Side-chain changes in an antibody Fv modelled against a Cupriavidus DUF1488 protein

The starting design is an antibody Fv that sits across two surfaces of a DUF1488 domain-containing protein from Cupriavidus, with its heavy chain mainly on the N-terminal strand and its light chain on a helix. Nothing here was measured: all structures and effects are computed predictions.

Target sequence: MSTAFLIFNPAPSEDGEQIGFSIAANGEDRSGFVSRSALDELAQGQIGSHLDIFERNLDRIQEVALQKWSEDPSLNPLMLGDHDF

Starting design: VH: QVQLVQSGAEVKETGESLNISCKVSGNDDLEFYISWVRQMPGNGLEWMGRILLFVSNTNYRPSFQGHVTISADKSTSTAYLQWRSLKASDTAMYYCARSLPKLIITLGNIDEYFIWGQGTMVTVSS VL: EIVMTQSPLTLPVTPGAPASISCRSSQSLVSGSGRNYLDWYLQKPGQSPQLLIYLASNRASGVPDRFSGSGSGTDFTLKISRVEAEDVGVYYCMQRLISTDFGQGTRLEIK

Co-folded model of the target and the binder:
Amino acid sequence: MSTAFLIFNPAPSEDGEQIGFSIAANGEDRSGFVSRSALDELAQGQIGSHLDIFERNLDRIQEVALQKWSEDPSLNPLMLGDHDF
Amino acid sequence: QVQLVQSGAEVKETGESLNISCKVSGNDDLEFYISWVRQMPGNGLEWMGRILLFVSNTNYRPSFQGHVTISADKSTSTAYLQWRSLKASDTAMYYCARSLPKLIITLGNIDEYFIWGQGTMVTVSS
Amino acid sequence: EIVMTQSPLTLPVTPGAPASISCRSSQSLVSGSGRNYLDWYLQKPGQSPQLLIYLASNRASGVPDRFSGSGSGTDFTLKISRVEAEDVGVYYCMQRLISTDFGQGTRLEIK
């Protein structure tokens, strides 16, 4: 596997406040979350569930997640808030 | 160069099971999706679902959910489309197509578009 | 599910004349990064589909420059500046922002 960073399997978190996702990076598996406030920021008036908003913006979320992870690879889970966007 | 080779044409009867395959080569050890696309005689292309091959995460168009099964064998880079019980309305050409996940690490040129197999014609007689 | 609507469904063209195919989506195809996740494919008679344009406007390798794509959001256009006999087939737009959906296809014919 030559892919260095992949986000997949998004789903609402158990408490319903976030979208959780899986990260495959350099043979390691981690988790990540995008907060409700970050999803509301990404939505910019788009209509849909938070999962819909996540999927519409996956390329941007992946860009931000990679940047944050690159700055601190010890983060696990990787938490993305509205300030990251 | 990426190549997708599908299993051969099938002539089946209503009620029989079927498993058709799509083998991917030349993908340079990258994670990828395989989608299945149906084309009924004289009709357009219909996306049925896909699998993220190595993690085996599947997604189905709701109208196909429960009617077919998409699976993969990681060791052979092969995806499968399976019916438990064929209907005459399953007569169609079936394509597999490879795409890449949305990735920002790869070389800055993310080509997520479909690369297609040659198709598998399935004919179901009643 | 995003509904993709092509027009016209059949397009007869005199050889050498321009052609234009419209594709509309029921939802915007613009992502958070500003990309339009809309591709165009050609299926020639008896063949698998082949890529023409990706991300609304980028020509695939080996595709002649008489093919061009444009548009943003919900409205997209494929243009052929001078139609040739080899361009006969069915043209599909496809969205890949959320899952995948195809338009119904536009059959290009030489008259």

Numbering runs sequentially along each chain, not by an antibody scheme. Binder residues are labelled heavy-chain or light-chain, and all others belong to the target. On the strand, heavy-chain E31 and P101 rest against L6, and heavy-chain L52 and V55 against F8. Heavy-chain D29 and N57 hydrogen-bond to the flanking loop residues S2 and N9, while heavy-chain K102 and I105 reach the helix at D59, Q62 and L66. Light-chain Q27, S28, L97 and I98 surround R56, light-chain G32 bonds to target N57, and light-chain S31, S33 and Y37 hydrogen-bond to D59. Each mutant is made from and compared with the reference, the best design up to that point, which is initially the starting design.

Heavy-chain D28W with light-chain G32Q ranks far lower. Heavy-chain D28, in CDR-H1, has no stable target contact, whereas light-chain G32, in CDR-L1, makes a backbone hydrogen bond to target N57. The mutant cannot be placed reliably, so its contacts are unknown. Glycine permits close approach and unusual backbone angles that glutamine may not, but the bulky tryptophan could also be responsible.

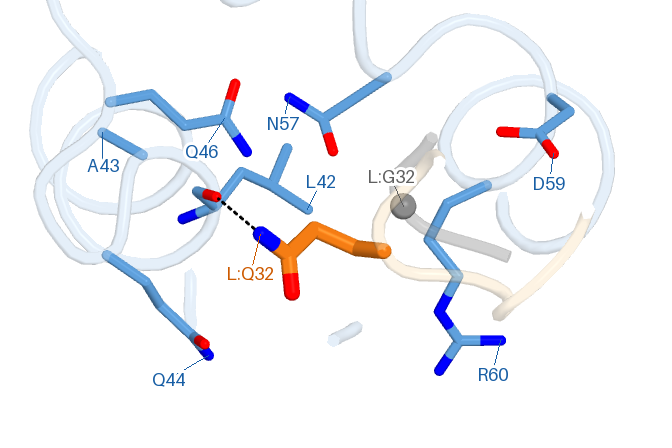
Light-chain G32Q near target N57, D59 and R60, with the old side chain in gray, the new one in orange and target residues in blue. Here and below, any dashes link polar atoms that lie close in one sampled model; the text counts only contacts that most of the models share.

Heavy-chain F54L leaves the ranking essentially unchanged. The CDR-H2 phenylalanine has no consistent partner, while the leucine lies against L6. Heavy-chain E31 also gains a hydrogen bond to the A4 backbone, and heavy-chain K102 loses its backbone bond to Q62. These shifts may offset one another, and the change is not kept.

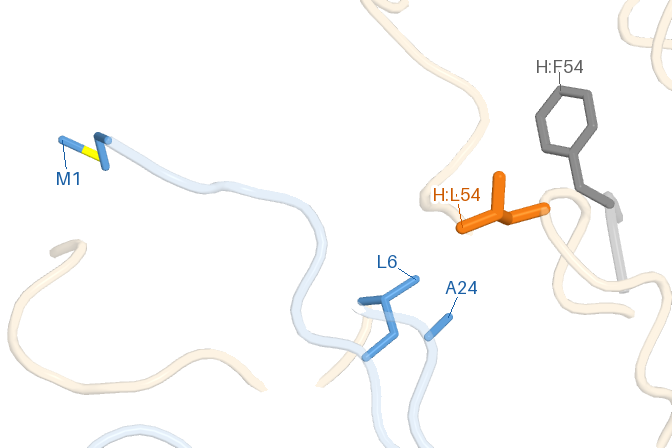
Heavy-chain F54L with target M1, L6 and A24.

For heavy-chain L30N, the predicted effect is neutral. This CDR-H1 leucine only grazes S2 and T3, and the asparagine makes no lasting contact, so little appears to depend on a hydrophobic group here. A salt bridge forms elsewhere, between light-chain R35 and E63, without lifting the rank.

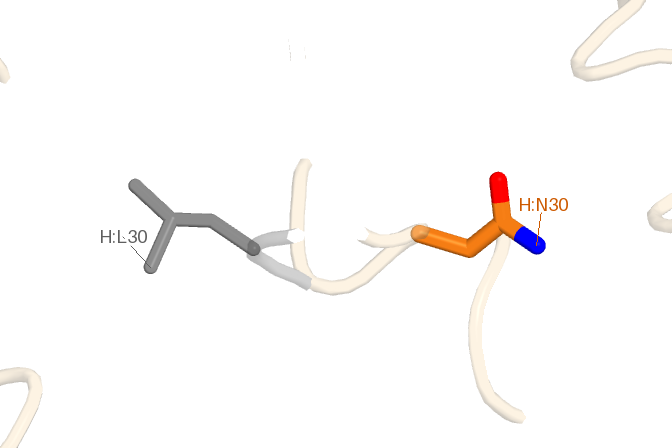
Heavy-chain L30N, with the old binder laid onto the new pose and no target residue near enough to draw.

The predicted effect of light-chain S31E is strongly negative. The CDR-L1 serine hydrogen-bonds to D59, and with glutamate no dependable binding arrangement emerges. A likely reason is that a small hydrogen-bond donor gives way to a longer, negatively charged side chain beside the target's carboxylate.

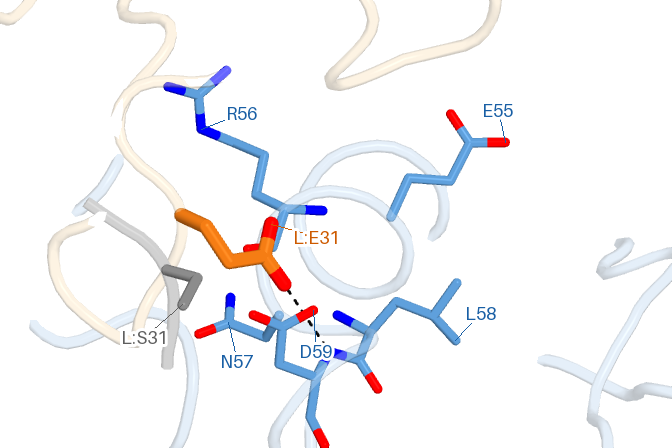
Light-chain S31E beside target residues E55 to D59.

Heavy-chain I104R ranks level with the reference. The CDR-H3 isoleucine just brushes Q62, and the arginine finds no steady partner. Elsewhere, heavy-chain F54 meets A24, light-chain S33 adds a backbone bond to D59 and light-chain R35 pairs with E63, while heavy-chain K102 moves off D59. The position seems peripheral enough to accept a charge.

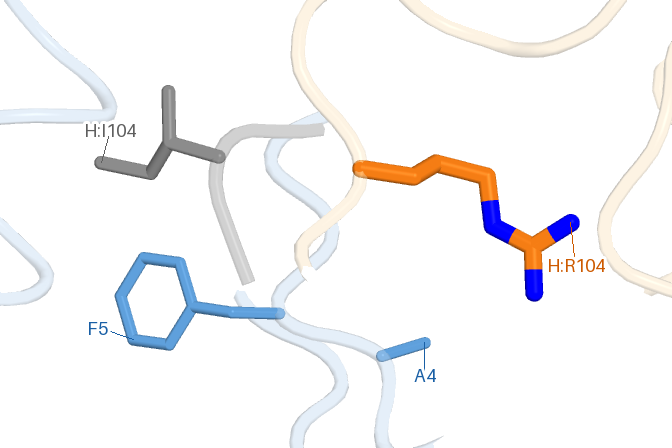
Heavy-chain I104R with target A4 and F5, the old binder laid onto the new pose.

Light-chain Q27R/S31A falls far below the reference. In CDR-L1, Q27 lies along R56 and hydrogen-bonds to it, and S31 bonds to D59. The mutant has no trustworthy pose. Arginine would bring like charge next to R56, and alanine lacks the hydroxyl that serves D59. Either could be costly, though both results at light-chain position 31 fit a need for serine's small donor group.

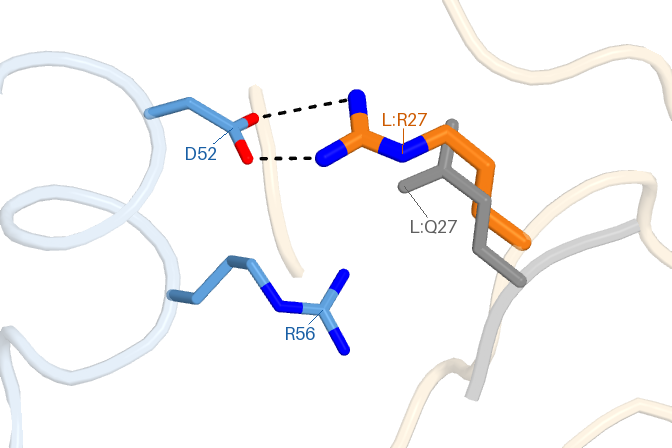
Light-chain Q27R with target D52 and R56.

With light-chain L97M, the predicted effect is negative. Both the CDR-L3 leucine and the methionine sit against R56, and heavy-chain K102 loses contact with D59. That same loss accompanies heavy-chain I104R without penalty, so the contacts do not readily explain the drop. A branched side chain may support the arginine's aliphatic stem better than flexible methionine does.

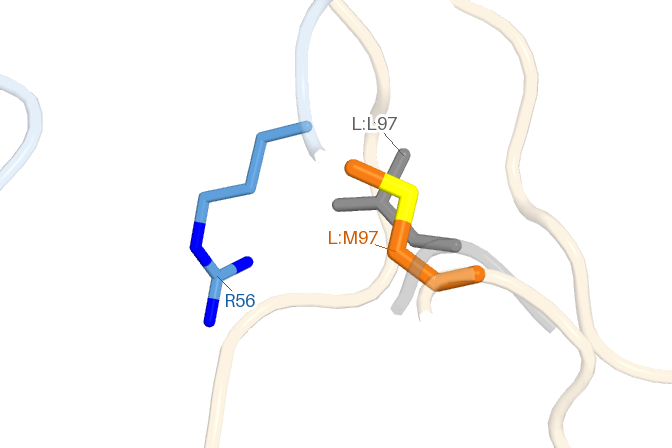
Light-chain L97M against target R56.

Heavy-chain P101I with light-chain G32A has a large negative predicted effect. The CDR-H3 proline touches L6, the glycine's backbone bonds to target N57, and the model cannot settle on a placement for the mutant. Replacing proline may loosen its loop, while even a methyl group may crowd the glycine site. Both mutants lacking this glycine rank far lower, but each carries another change, so its role remains an inference.

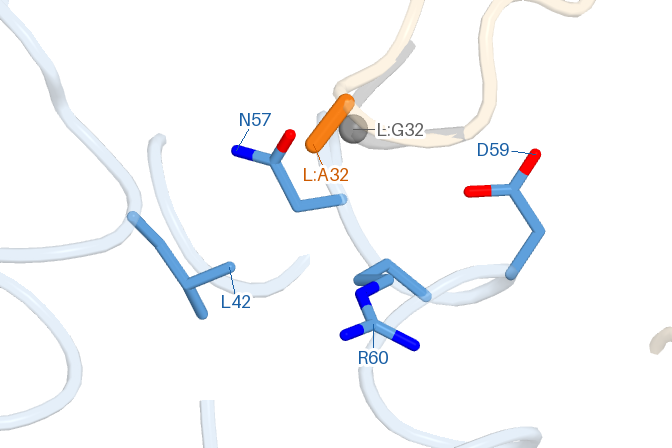
Light-chain G32A with target L42, N57, D59 and R60.

Heavy-chain F54H with light-chain L97I makes no appreciable difference to the ranking. The histidine, like the phenylalanine, stays unengaged. The isoleucine preserves the contact with R56, and neighbouring light-chain I98 gains contacts with D52 and E55. This fits a preference for a branched aliphatic residue at light-chain position 97, although isoleucine is not tested alone.

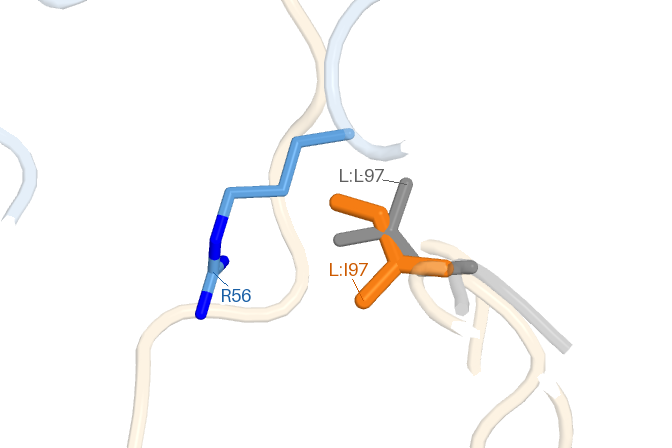
Light-chain L97I against target R56.

Light-chain Y37F ranks lower. The CDR-L1 tyrosine both leans on D59 and hydrogen-bonds to it, whereas phenylalanine makes only a glancing contact. Heavy-chain K102 also leaves D59. Because the change removes only the hydroxyl, that group probably helps hold the ring against the aspartate.

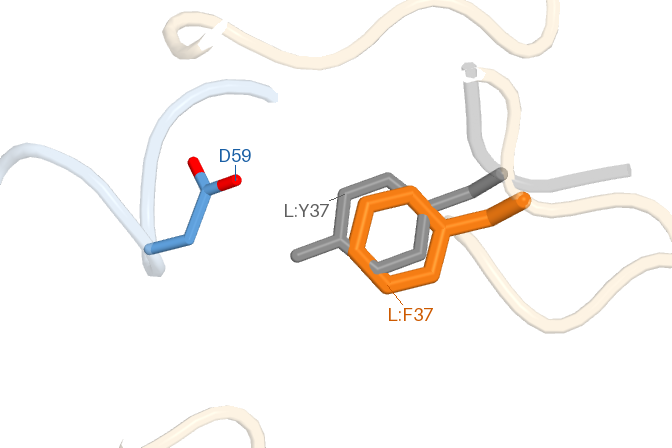
Light-chain Y37F beside target D59.

The predicted effect of heavy-chain L30T with light-chain Y37H is negative. The threonine skims S2, much as the leucine skims S2 and T3. The histidine scarcely reaches D59 and makes no hydrogen bond, and the contact between heavy-chain K102 and D59 disappears again. The earlier single changes point to the tyrosine's loss as the likelier cause: histidine can donate a hydrogen bond, but may be too short to do so here.

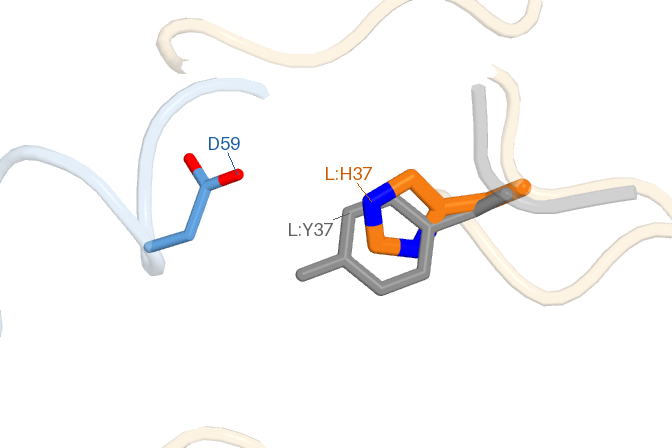
Light-chain Y37H beside target D59.

Heavy-chain L30S with light-chain S28A ranks about the same as the reference. The new serine gives up the leucine's marginal contacts with S2 and T3. In CDR-L1, alanine retains the hydrogen bond to R56 because it comes from the backbone, which suggests that the hydroxyl of light-chain S28 is dispensable.

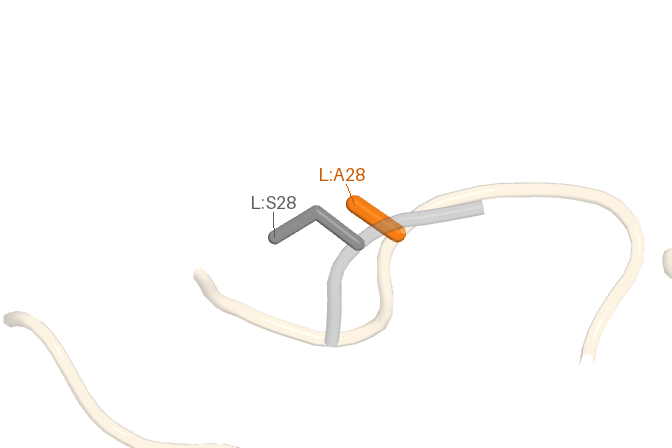
Light-chain S28A, with no target residue close enough to be shown.

For heavy-chain I104R with light-chain S28T, the ranking hardly moves. The arginine now hydrogen-bonds to T3 in place of the isoleucine's faint contact with Q62, while the threonine loses the backbone bond to R56 and only brushes that residue. Heavy-chain F54 gains contacts with F8 and A24, and heavy-chain K102 leaves D59. Gains and losses may cancel, and the starting design remains the reference.

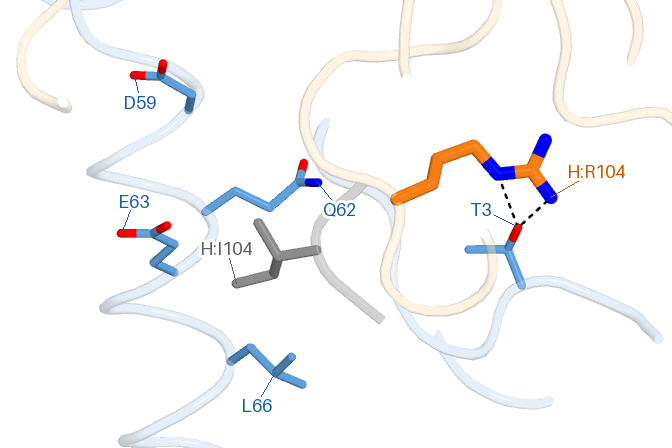
Heavy-chain I104R with target T3, D59, Q62, E63 and L66.

Heavy-chain N57Y ranks higher. The CDR-H2 asparagine hydrogen-bonds to N9, whereas the tyrosine lies against both F8 and N9. The broad ring plausibly extends the cover that heavy-chain L52 and V55 give the aromatic F8, outweighing the lost polar bond. This mutant becomes the reference.

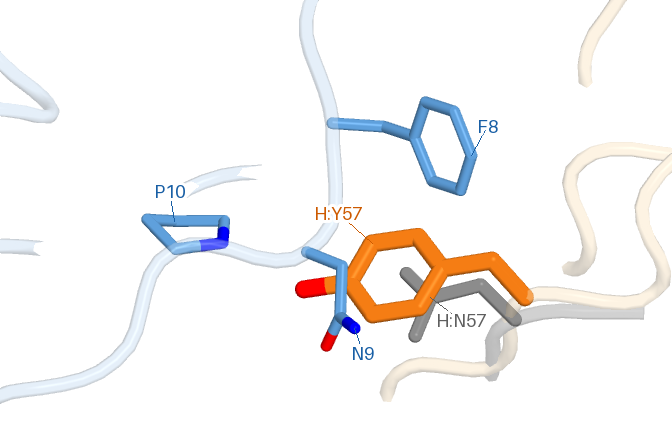
Heavy-chain N57Y with target F8, N9 and P10.

On that background, heavy-chain E31D/F54L has a positive predicted effect. In the reference, the CDR-H1 glutamate touches T3 and L6 and makes a backbone hydrogen bond to T3, while the shorter aspartate keeps only the L6 contact. The leucine also meets L6, replacing an unengaged phenylalanine. A closer fit around L6 may explain the gain, but neither change can take the credit alone: E31D is not tested singly, and F54L by itself is neutral in the starting design. Both are carried forward.

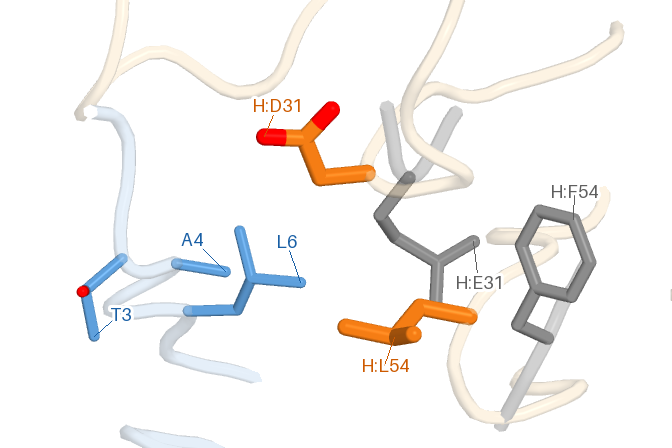
Heavy-chain E31D/F54L with target T3, A4 and L6.

The best design overall is heavy-chain E31D/F54L/N57Y with the original light chain. It ranks far higher than the starting design, and its predicted interface is moderately confident. Among its unchanged residues, heavy-chain L103 now lies against F5, Q62 and L66, and light-chain R35 forms a salt bridge with D59.

Final design: VH: QVQLVQSGAEVKETGESLNISCKVSGNDDLDFYISWVRQMPGNGLEWMGRILLLVSYTNYRPSFQGHVTISADKSTSTAYLQWRSLKASDTAMYYCARSLPKLIITLGNIDEYFIWGQGTMVTVSS VL: EIVMTQSPLTLPVTPGAPASISCRSSQSLVSGSGRNYLDWYLQKPGQSPQLLIYLASNRASGVPDRFSGSGSGTDFTLKISRVEAEDVGVYYCMQRLISTDFGQGTRLEIK

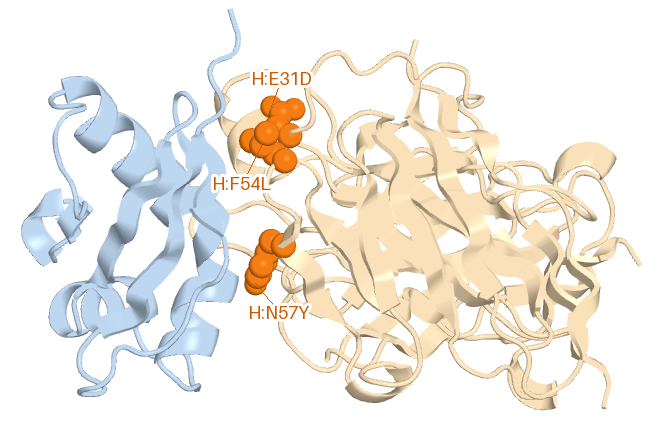
The whole final complex, with the target in pale blue, the binder in pale orange and side chains that differ from the start as orange spheres.

For this target, the predictions favor nonpolar cover on the strand and well-placed polar groups on the helix. Around L6 and F8, the preferred set is aliphatic residues at heavy-chain 52, 54 and 55, tyrosine at heavy-chain 57, aspartate at heavy-chain 31 and the original heavy-chain P101. D59 is best served by hydroxyl donors, notably light-chain S31 and Y37, and R56 by neutral light-chain Q27 and a branched aliphatic residue at light-chain 97. Heavy-chain positions 30 and 104 and light-chain position 28 appear tolerant but offer no evident gain. The predictions argue against an acidic residue at light-chain 31, methionine at light-chain 97 and loss of the light-chain Y37 hydroxyl. On the less certain evidence of paired changes, they also discourage placing a positive charge beside R56 or replacing light-chain G32 or heavy-chain P101.